Reading a nanobody interface on Kordia outer membrane porin F, one change at a time

The target is outer membrane porin F from Kordia, possibly just one domain of it: MKKLNFILILSCFFFVGKVFSQDHSEKIDALAEQLKFKSSISLELKKESVDVLDTIANILKTTSYTYNIESHSGMRGKSSDNLIKTQKRAIIIKKALVKRGINPSRLNTVGFGETSPKTSMPNTRGRSWNERIELIKKE
The binder is a 114-residue nanobody (VHH), and this is the starting design: DVQLQESGGGLVQAGGSLRLSCAASGSISSFSSVGWWRQAPGKEREFVARIYGPGGTELADSVKGRFTISIDSAENTLALQMNRLKPEDTAVYYCFALDFNLYWGQGTQVTVSS

The two are predicted to dock like this:
Amino acid sequence: MKKLNFILILSCFFFVGKVFSQDHSEKIDALAEQLKFKSSISLELKKESVDVLDTIANILKTTSYTYNIESHSGMRGKSSDNLIKTQKRAIIIKKALVKRGINPSRLNTVGFGETSPKTSMPNTRGRSWNERIELIKKE
Amino acid sequence: DVQLQESGGGLVQAGGSLRLSCAASGSISSFSSVGWWRQAPGKEREFVARIYGPGGTELADSVKGRFTISIDSAENTLALQMNRLKPEDTAVYYCFALDFNLYWGQGTQVTVSS
């Protein structure tokens, strides 16, 4: 009876810790997927991204983790243009989060251009999935 | 304005090694990313390796396990150690640095003979 209760308590404690960590990471991942620019070449965020950034900032204020803001593009266009575009987009996201009270030392920016695709599909859906912002926890 | 200058290219036999170096006029550690691209004759330019953010490195699949990228902060240089070179590695190698602007070096020729 004591050993069984210990195992159940340990099992619950492990699941609670894992679920709590996944909830924050899963929320940030889902929110970052909603960050959209007006077009594939634009440096202007869609209006809907403003509310998303508010929510991301509120979550970030509850912890002290450092994040990489990683920006990616699709395969079209010159690689040098995609590098510049993705770096500038990551900086725009950083500035928006800093404006919402996040310490800039917690946010690094990285533009990947097209060199780290999420999918190899060469169609419109695949290119849409590759054009993305990710917030990667670094500690 | 940032100036980048590559060195260390040359002719080497297949299976050999080369070390490329990139000297920068500005602080290399201040860029969001630094790294290498290459262009073989008649091909599109392709990514080779980068260092980005604290602790981040990425290598192209074609060079993983053979190439190593590093920064010497004291010398303010970026290096690419290229081991077990193949004829397919023959290209002009370009150093790059990225922040608000993208800076390129002039390139250094690497030729791997069979």
């Amino acid at each position: 009876m004591k050993k069984l209760n210990f195992i159940l308590i340990l099992s619950c404690f492990f699941f609670v810790g894992k679920v709590f960590s996944q909830d924050h990471s899963e929320k940030i991942d889902a929110l970052a997927e909603q960050l959209k620019f007006k077009s594939s070449i634009s440096l202007e965020l869609k209006k809907e991204s403003v509310d998303v950034l508010d929510t991301i900032a509120n979550i970030l204020k509850t912890t002290s983790y450092t994040y990489n803001i990683e920006s990616h593009s699709g395969m079209r266009g010159k690689s040098s243009d995609n590098l510049i575009k993705t770096q500038k987009r990551a900086i725009i996201i950083k500035k928006a989060l800093v404006k919402r009270g996040i310490n800039p030392s917690r946010l690094n920016t990285v533009g990947f251009g097209e060199t780290s695709p999420k999918t190899s599909m060469p169609n419109t859906r695949g290119r849409s999935w590759n054009e993305r912002i990710e917030l990667i926890k670094k500690e | 304005d940032v100036q980048l200058q590559e060195s260390g290219g040359g002719l080497v036999q297949a299976g050999g090694s080369l070390r490329l170096s990139c000297a920068a006029s500005g602080s290399i550690s201040s860029f969001s990313s630094v790294g290498w691209w290459r262009q073989a004759p008649g091909k599109e330019r392709e990514f080779v390796a980068r260092i980005y953010g604290p602790g981040g490195t990425e290598l192209a699949d074609s060079v993983k396990g053979r190439f190593t990228i590093s920064i010497d902060s004291a010398e303010n240089t970026l290096a690419l150690q290229m081991n077990r070179l193949k004829p397919e590695d023959t290209a002009v190698y370009y150093c790059f640095a990225l922040d608000f602007n993208l800076y390129w070096g002039q390139g250094t020729q690497v030729t791997v003979s069979s």

Both chains are numbered sequentially as shown, so the nanobody numbers don't follow an antibody scheme. Every structure here is a computed model, and whether a change helps, hurts or does nothing for binding was also judged by computation, not at the bench.

The site on the target has a helical face (S79, S80, L83, I84, Q87, K88, I91), neighbouring strands (N68, E70, N108 to G111) and loops that include F112, E114, T115, S116 and K138. In the starting model, the binder's CDR3 residues L98, F100 and L102 lie along the helical face. Its CDR2 residues R50, Y52, P54 and E58 cover the strands and F112, while S32 in CDR1 hydrogen-bonds to Q87. Framework residues W37 and F47 fill in around T115. Each variant below is compared with the incumbent, meaning the best design so far.

Start with L102G, in CDR3. In the starting design, the binder's L102 sits against S80, L83 and I84 of the target. If I had to sum up L102G in a word, it'd be worse, as a prediction. The model can't place this variant with confidence, so there are no new contacts to read. Glycine has no side chain, so the likely problem is the loss of greasy contact with L83 and I84. The starting design remains the incumbent.

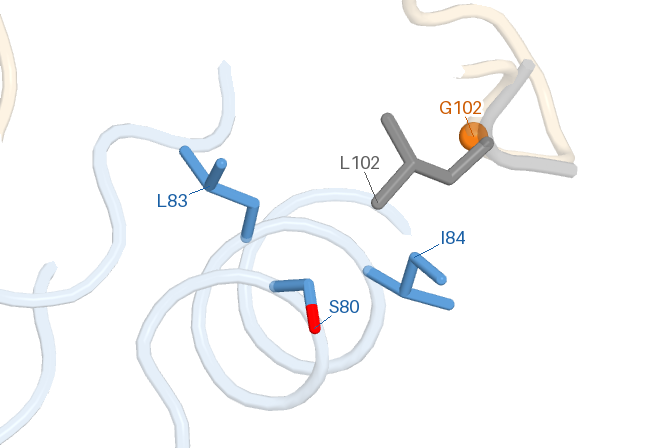
Close-up of L102G, with the old side chain in gray, the new one in orange and target residues S80, L83 and I84 in blue. In every panel, a dashed line is a polar contact in that particular model; some don't hold up in repeat predictions, and the text doesn't count them.

Next is E58R, in CDR2. The binder's E58 rests against the target's F112. E58R probably impairs binding, according to the prediction, and the incumbent stays. Its pose is uncertain too, so the cause is hard to pin down. Arginine is longer than glutamate and reverses its charge, and either could disturb the packing here.

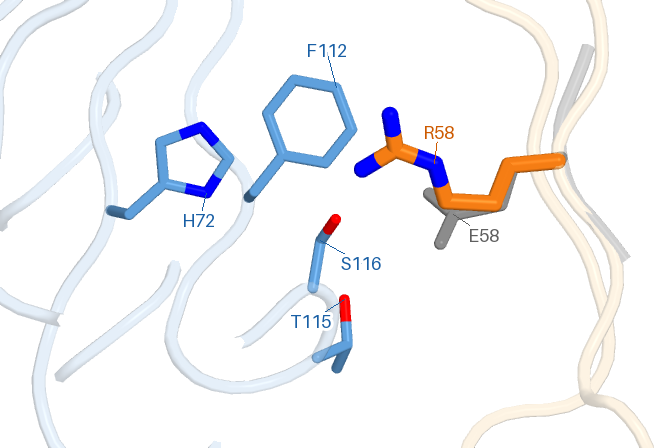
Close-up of E58R laid onto the earlier design's pose, with target residues H72, F112, T115 and S116.

Now S32D, in CDR1. The binder's S32 is a small, neutral residue that hydrogen-bonds to the target's Q87. It is S32D that is being evaluated, and the resulting binder is predicted to be a looser binder of the target than the incumbent, which is kept. No reliable placement comes out of the model. Aspartate is bulkier than serine and brings a negative charge, and my guess is that this spot tolerates neither well.

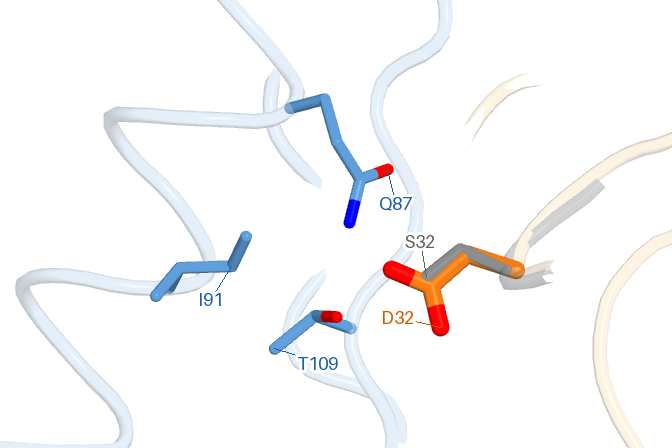
Close-up of S32D laid onto the earlier design's pose, with target residues Q87, I91 and T109.

Y52I takes us back to CDR2. The binder's Y52 lies against V110 and F112 of the target. The binder bearing Y52I is predicted to engage the target far less tightly than the incumbent does, so Y52 stays. The variant's pose can't be trusted in detail. Isoleucine is still hydrophobic, which suggests that the aromatic ring itself matters beside F112.

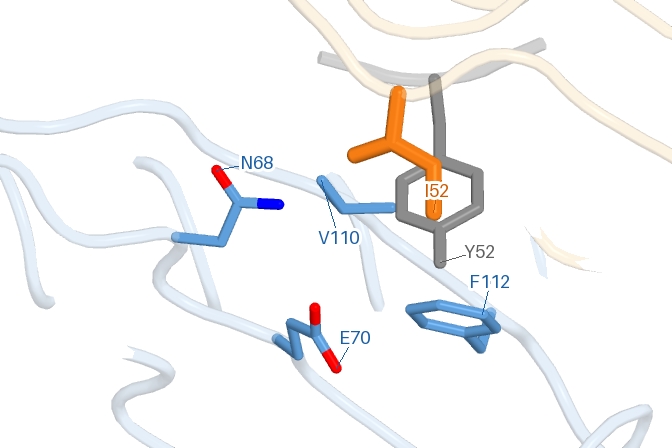
Close-up of Y52I, with target residues N68, E70, V110 and F112.

L98T is in CDR3, where the binder's L98 packs against the target's L83 and Q87. Think of L98T as a large predicted downgrade to binding; the incumbent is unchanged. Again the model gives no dependable pose. Threonine is smaller and more polar than leucine, so it probably makes a poorer partner for L83.

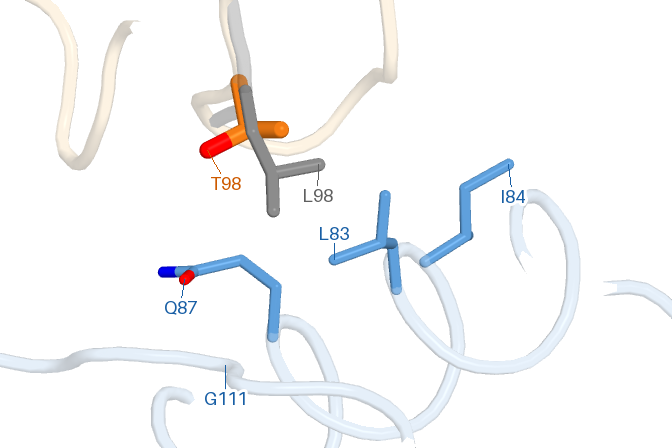
Close-up of L98T laid onto the earlier design's pose, with target residues L83, I84, Q87 and G111.

L102N returns to the leucine that touches S80, L83 and I84. Unlike glycine, asparagine keeps a side chain of roughly leucine's size. If I had to sum up L102N in a word, it'd again be worse, on the computed ranking, and L102 is retained. The binding pose is left unresolved. Taken with L102G, this suggests that filling the space isn't enough and that the side chain should also be hydrophobic.

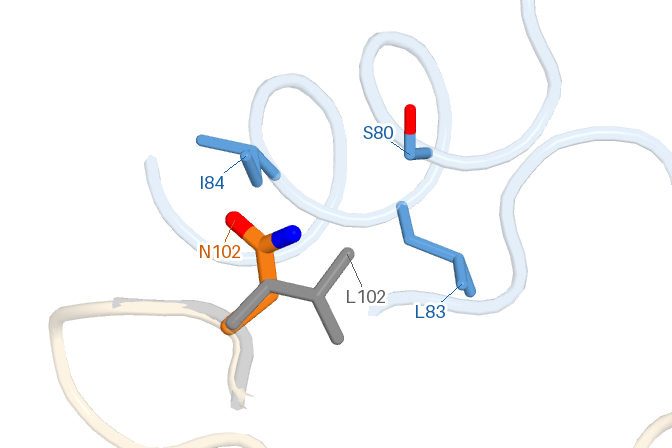
Close-up of L102N laid onto the earlier design's pose, with target residues S80, L83 and I84.

F100W swaps one CDR3 aromatic for a larger one. The binder's F100 packs against the target's I91. F100W probably improves binding, by the model's estimate, and it becomes the new incumbent. W100 keeps the contact with I91 and adds one with K88. The likely reason is the larger aromatic surface, which can cover both the isoleucine and the lysine's long side chain.

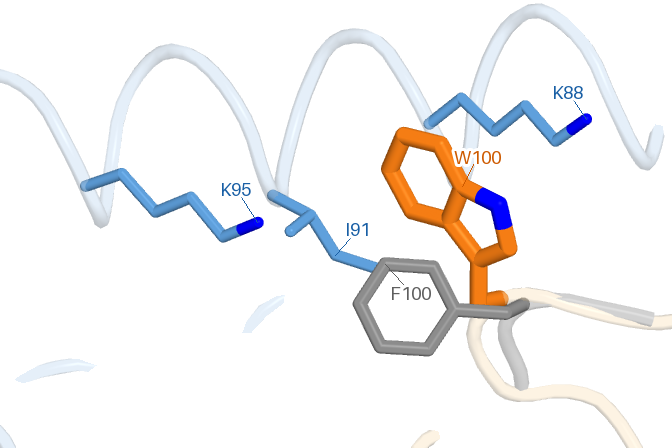
Close-up of F100W, with target residues K88, I91 and K95.

E58Q is the second change tried at this CDR2 position, now on top of F100W. E58 still rests against F112. It is E58Q that is being evaluated, and the resulting binder is predicted to be a tighter binder of the target than the incumbent, so Q58 is carried forward. Q58 keeps F112 and gains hydrogen bonds to T115, one to its backbone and one to its side chain, while the binder's R50 gives up its own hydrogen bond to T115. Glutamine is about the size of glutamate but neutral, which probably suits this polar edge better than a full charge of either sign.

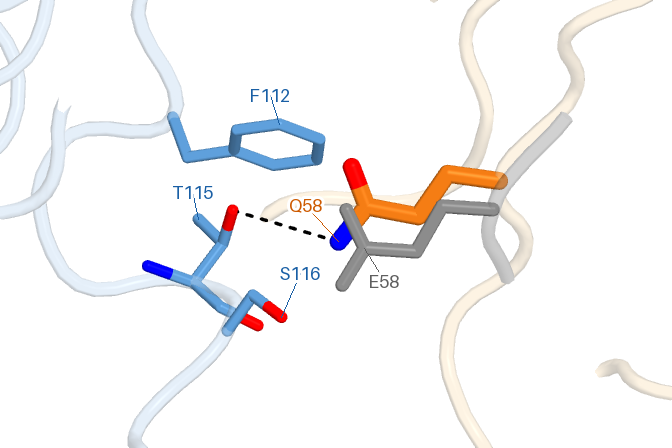
Close-up of E58Q, with target residues F112, T115 and S116.

S32Y goes back to CDR1. In the current incumbent, the binder's S32 hydrogen-bonds to both Q87 and T109. The binder bearing S32Y is predicted to engage the target far less tightly than the incumbent does, and S32 stays. The whole pose is different: Y32 now hydrogen-bonds to N68 and E70 and packs against V110 and F112. Those contacts look respectable on paper, so they don't explain the result. Tyrosine may simply be too large for the original arrangement.

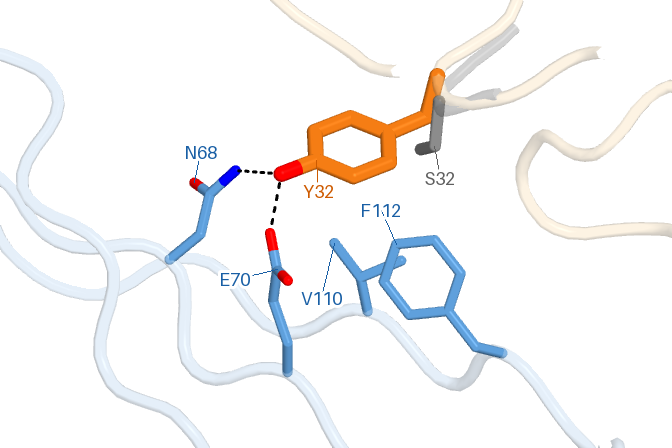
Close-up of S32Y, with the old binder laid onto the new pose and target residues N68, E70, V110 and F112.

S32N tries a smaller polar residue in the same place, where serine bonds to Q87 and T109. Think of S32N as a large predicted downgrade to binding, with the incumbent left as it was. The model doesn't commit to a pose. Asparagine is neutral and can hydrogen-bond, so charge can't be the whole story at this position; its extra size is the simplest suspect.

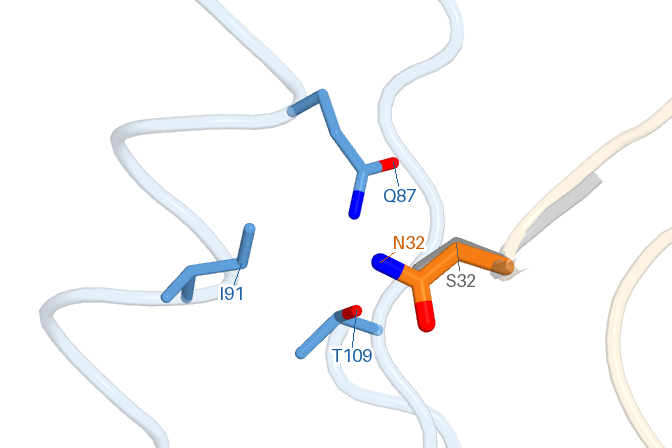
Close-up of S32N laid onto the earlier design's pose, with target residues Q87, I91 and T109.

L98F puts an aromatic ring where the binder's L98 packs against L83 and Q87. If I had to sum up L98F in a word, it'd be worse, and by a wide predicted margin; L98 is kept. F98 touches I84 and Q87 but no longer L83. Elsewhere S32 loses its bond to T109, W37 its contact with T115, and Y52 its contact with F112. The bulkier ring probably upsets the fit around it.

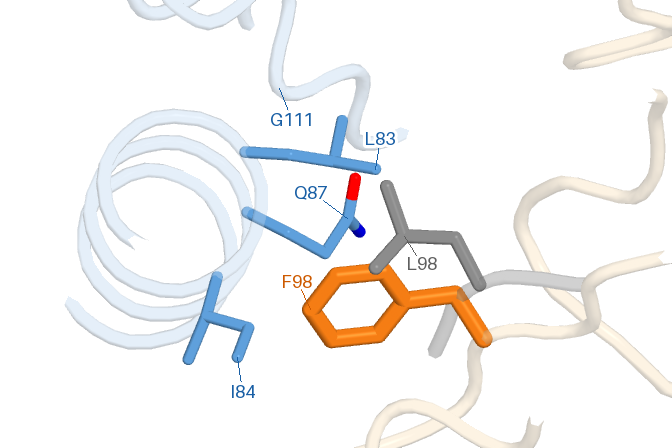
Close-up of L98F, with target residues L83, I84, Q87 and G111.

L98Y adds a hydroxyl to that ring, again replacing the leucine that sits on L83 and Q87. L98Y probably impairs binding, and the predicted loss is large, so the incumbent holds. Y98 keeps both old contacts and even gains a hydrogen bond to the backbone of G111, while L102 loses its contact with S80. That small loss hardly accounts for so poor a result. The extra bulk may be to blame, but the contacts don't settle it.

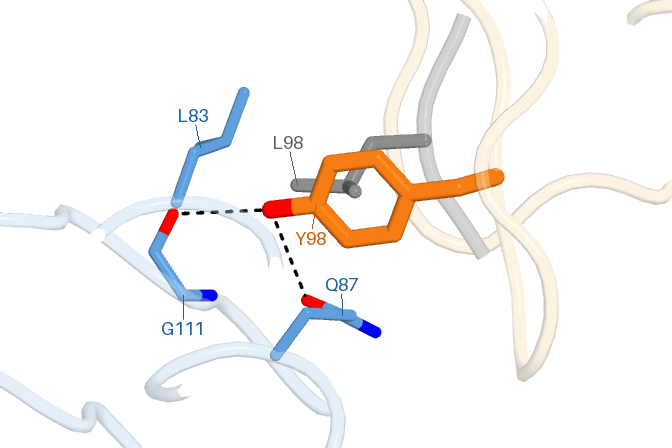
Close-up of L98Y, with target residues L83, Q87 and G111.

S32L replaces the serine that bonds to Q87 and T109 with a greasy residue. It is S32L that is being evaluated, and the resulting binder is predicted to be a far looser binder of the target than the incumbent, which stands. The binder shifts, leaving L32 with only a slight touch on V110. W37 trades S79 and L83 for M75, F47 trades T115 for P117, and R45 forms a salt bridge with E114. Leucine can't make serine's side-chain hydrogen bonds, and that probably costs more than the new contacts return.

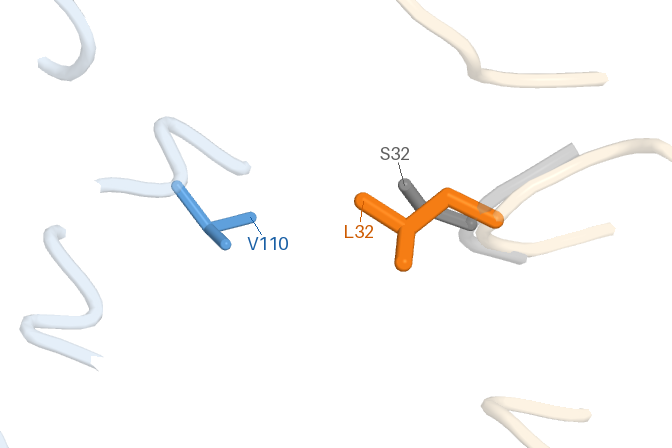
Close-up of S32L, with the old binder laid onto the new pose and target residue V110.

Y52A trims the tyrosine that packs against V110 and F112 down to a methyl group. The binder bearing Y52A is predicted to engage the target far less tightly than the incumbent does, so Y52 remains. No trustworthy pose emerges. As with isoleucine, the aromatic ring is gone, and here most of the bulk goes with it.

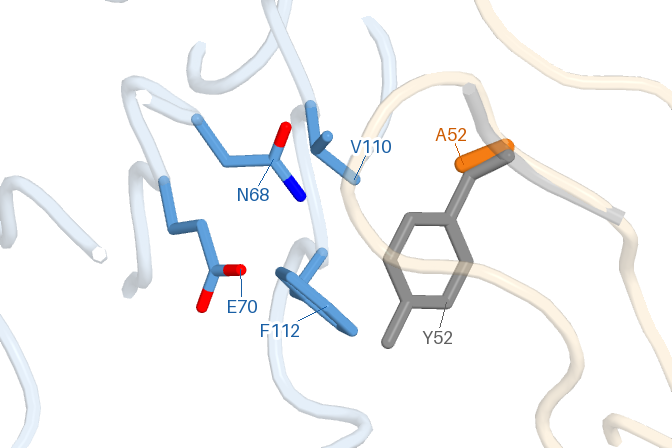
Close-up of Y52A laid onto the earlier design's pose, with target residues N68, E70, V110 and F112.

P54G is in CDR2, where the binder's P54 only grazes the target's N108. Think of P54G as a predicted upgrade to binding, and G54 joins the incumbent. G54 itself makes only light contact with N68, N108 and K138. Next to it, the backbone of G53 gains a hydrogen bond to N68. R50 regains its bond to T115, while Q58 gives up its bond to that residue's side chain. Glycine is more flexible than proline, which may let the loop settle closer to the strands.

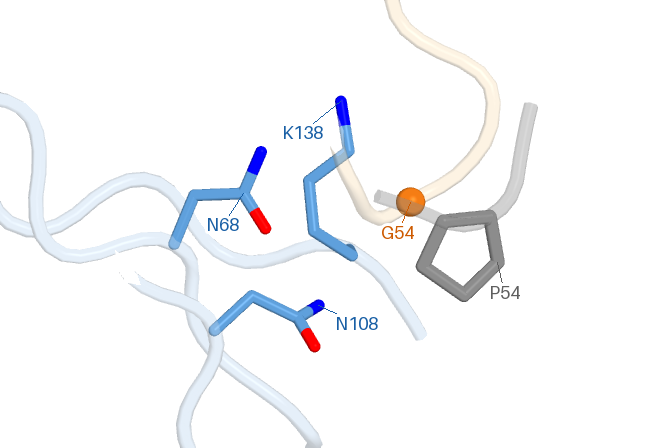
Close-up of P54G, with target residues N68, N108 and K138.

The best design overall therefore carries F100W, E58Q and P54G, and is predicted to bind far better than the starting one: DVQLQESGGGLVQAGGSLRLSCAASGSISSFSSVGWWRQAPGKEREFVARIYGGGGTQLADSVKGRFTISIDSAENTLALQMNRLKPEDTAVYYCFALDWNLYWGQGTQVTVSS

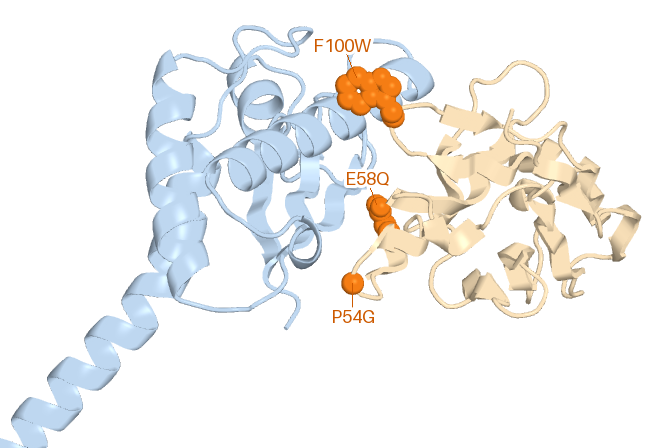
The whole final complex, with the target in pale blue, the binder in pale orange and the side chains that differ from the start as orange spheres.

So what does this target seem to want? Along the helical face, the predictions favor leucine at 98 and 102. Position 102 did poorly with no side chain or a polar one, and 98 did poorly with a smaller polar residue or a larger aromatic. Position 100 favors a broad aromatic, with tryptophan reaching both I91 and K88. On the strand side, keep tyrosine at 52 against V110 and F112, since neither aliphatic replacement held up. Position 58 favors a neutral side chain that can pack on F112 and hydrogen-bond to T115; arginine ranked below glutamate, and glutamine above it. Keep serine at 32, where charged, larger polar and greasy residues all fared worse. Glycine at 54 is favored over proline, though that rests on a single comparison. W37, F47 and R50 also touch the site in the final model, but they were never varied, so their importance is untested. Finally, be wary of counting contacts: S32Y and L98Y both gained hydrogen bonds and were still predicted to bind far worse.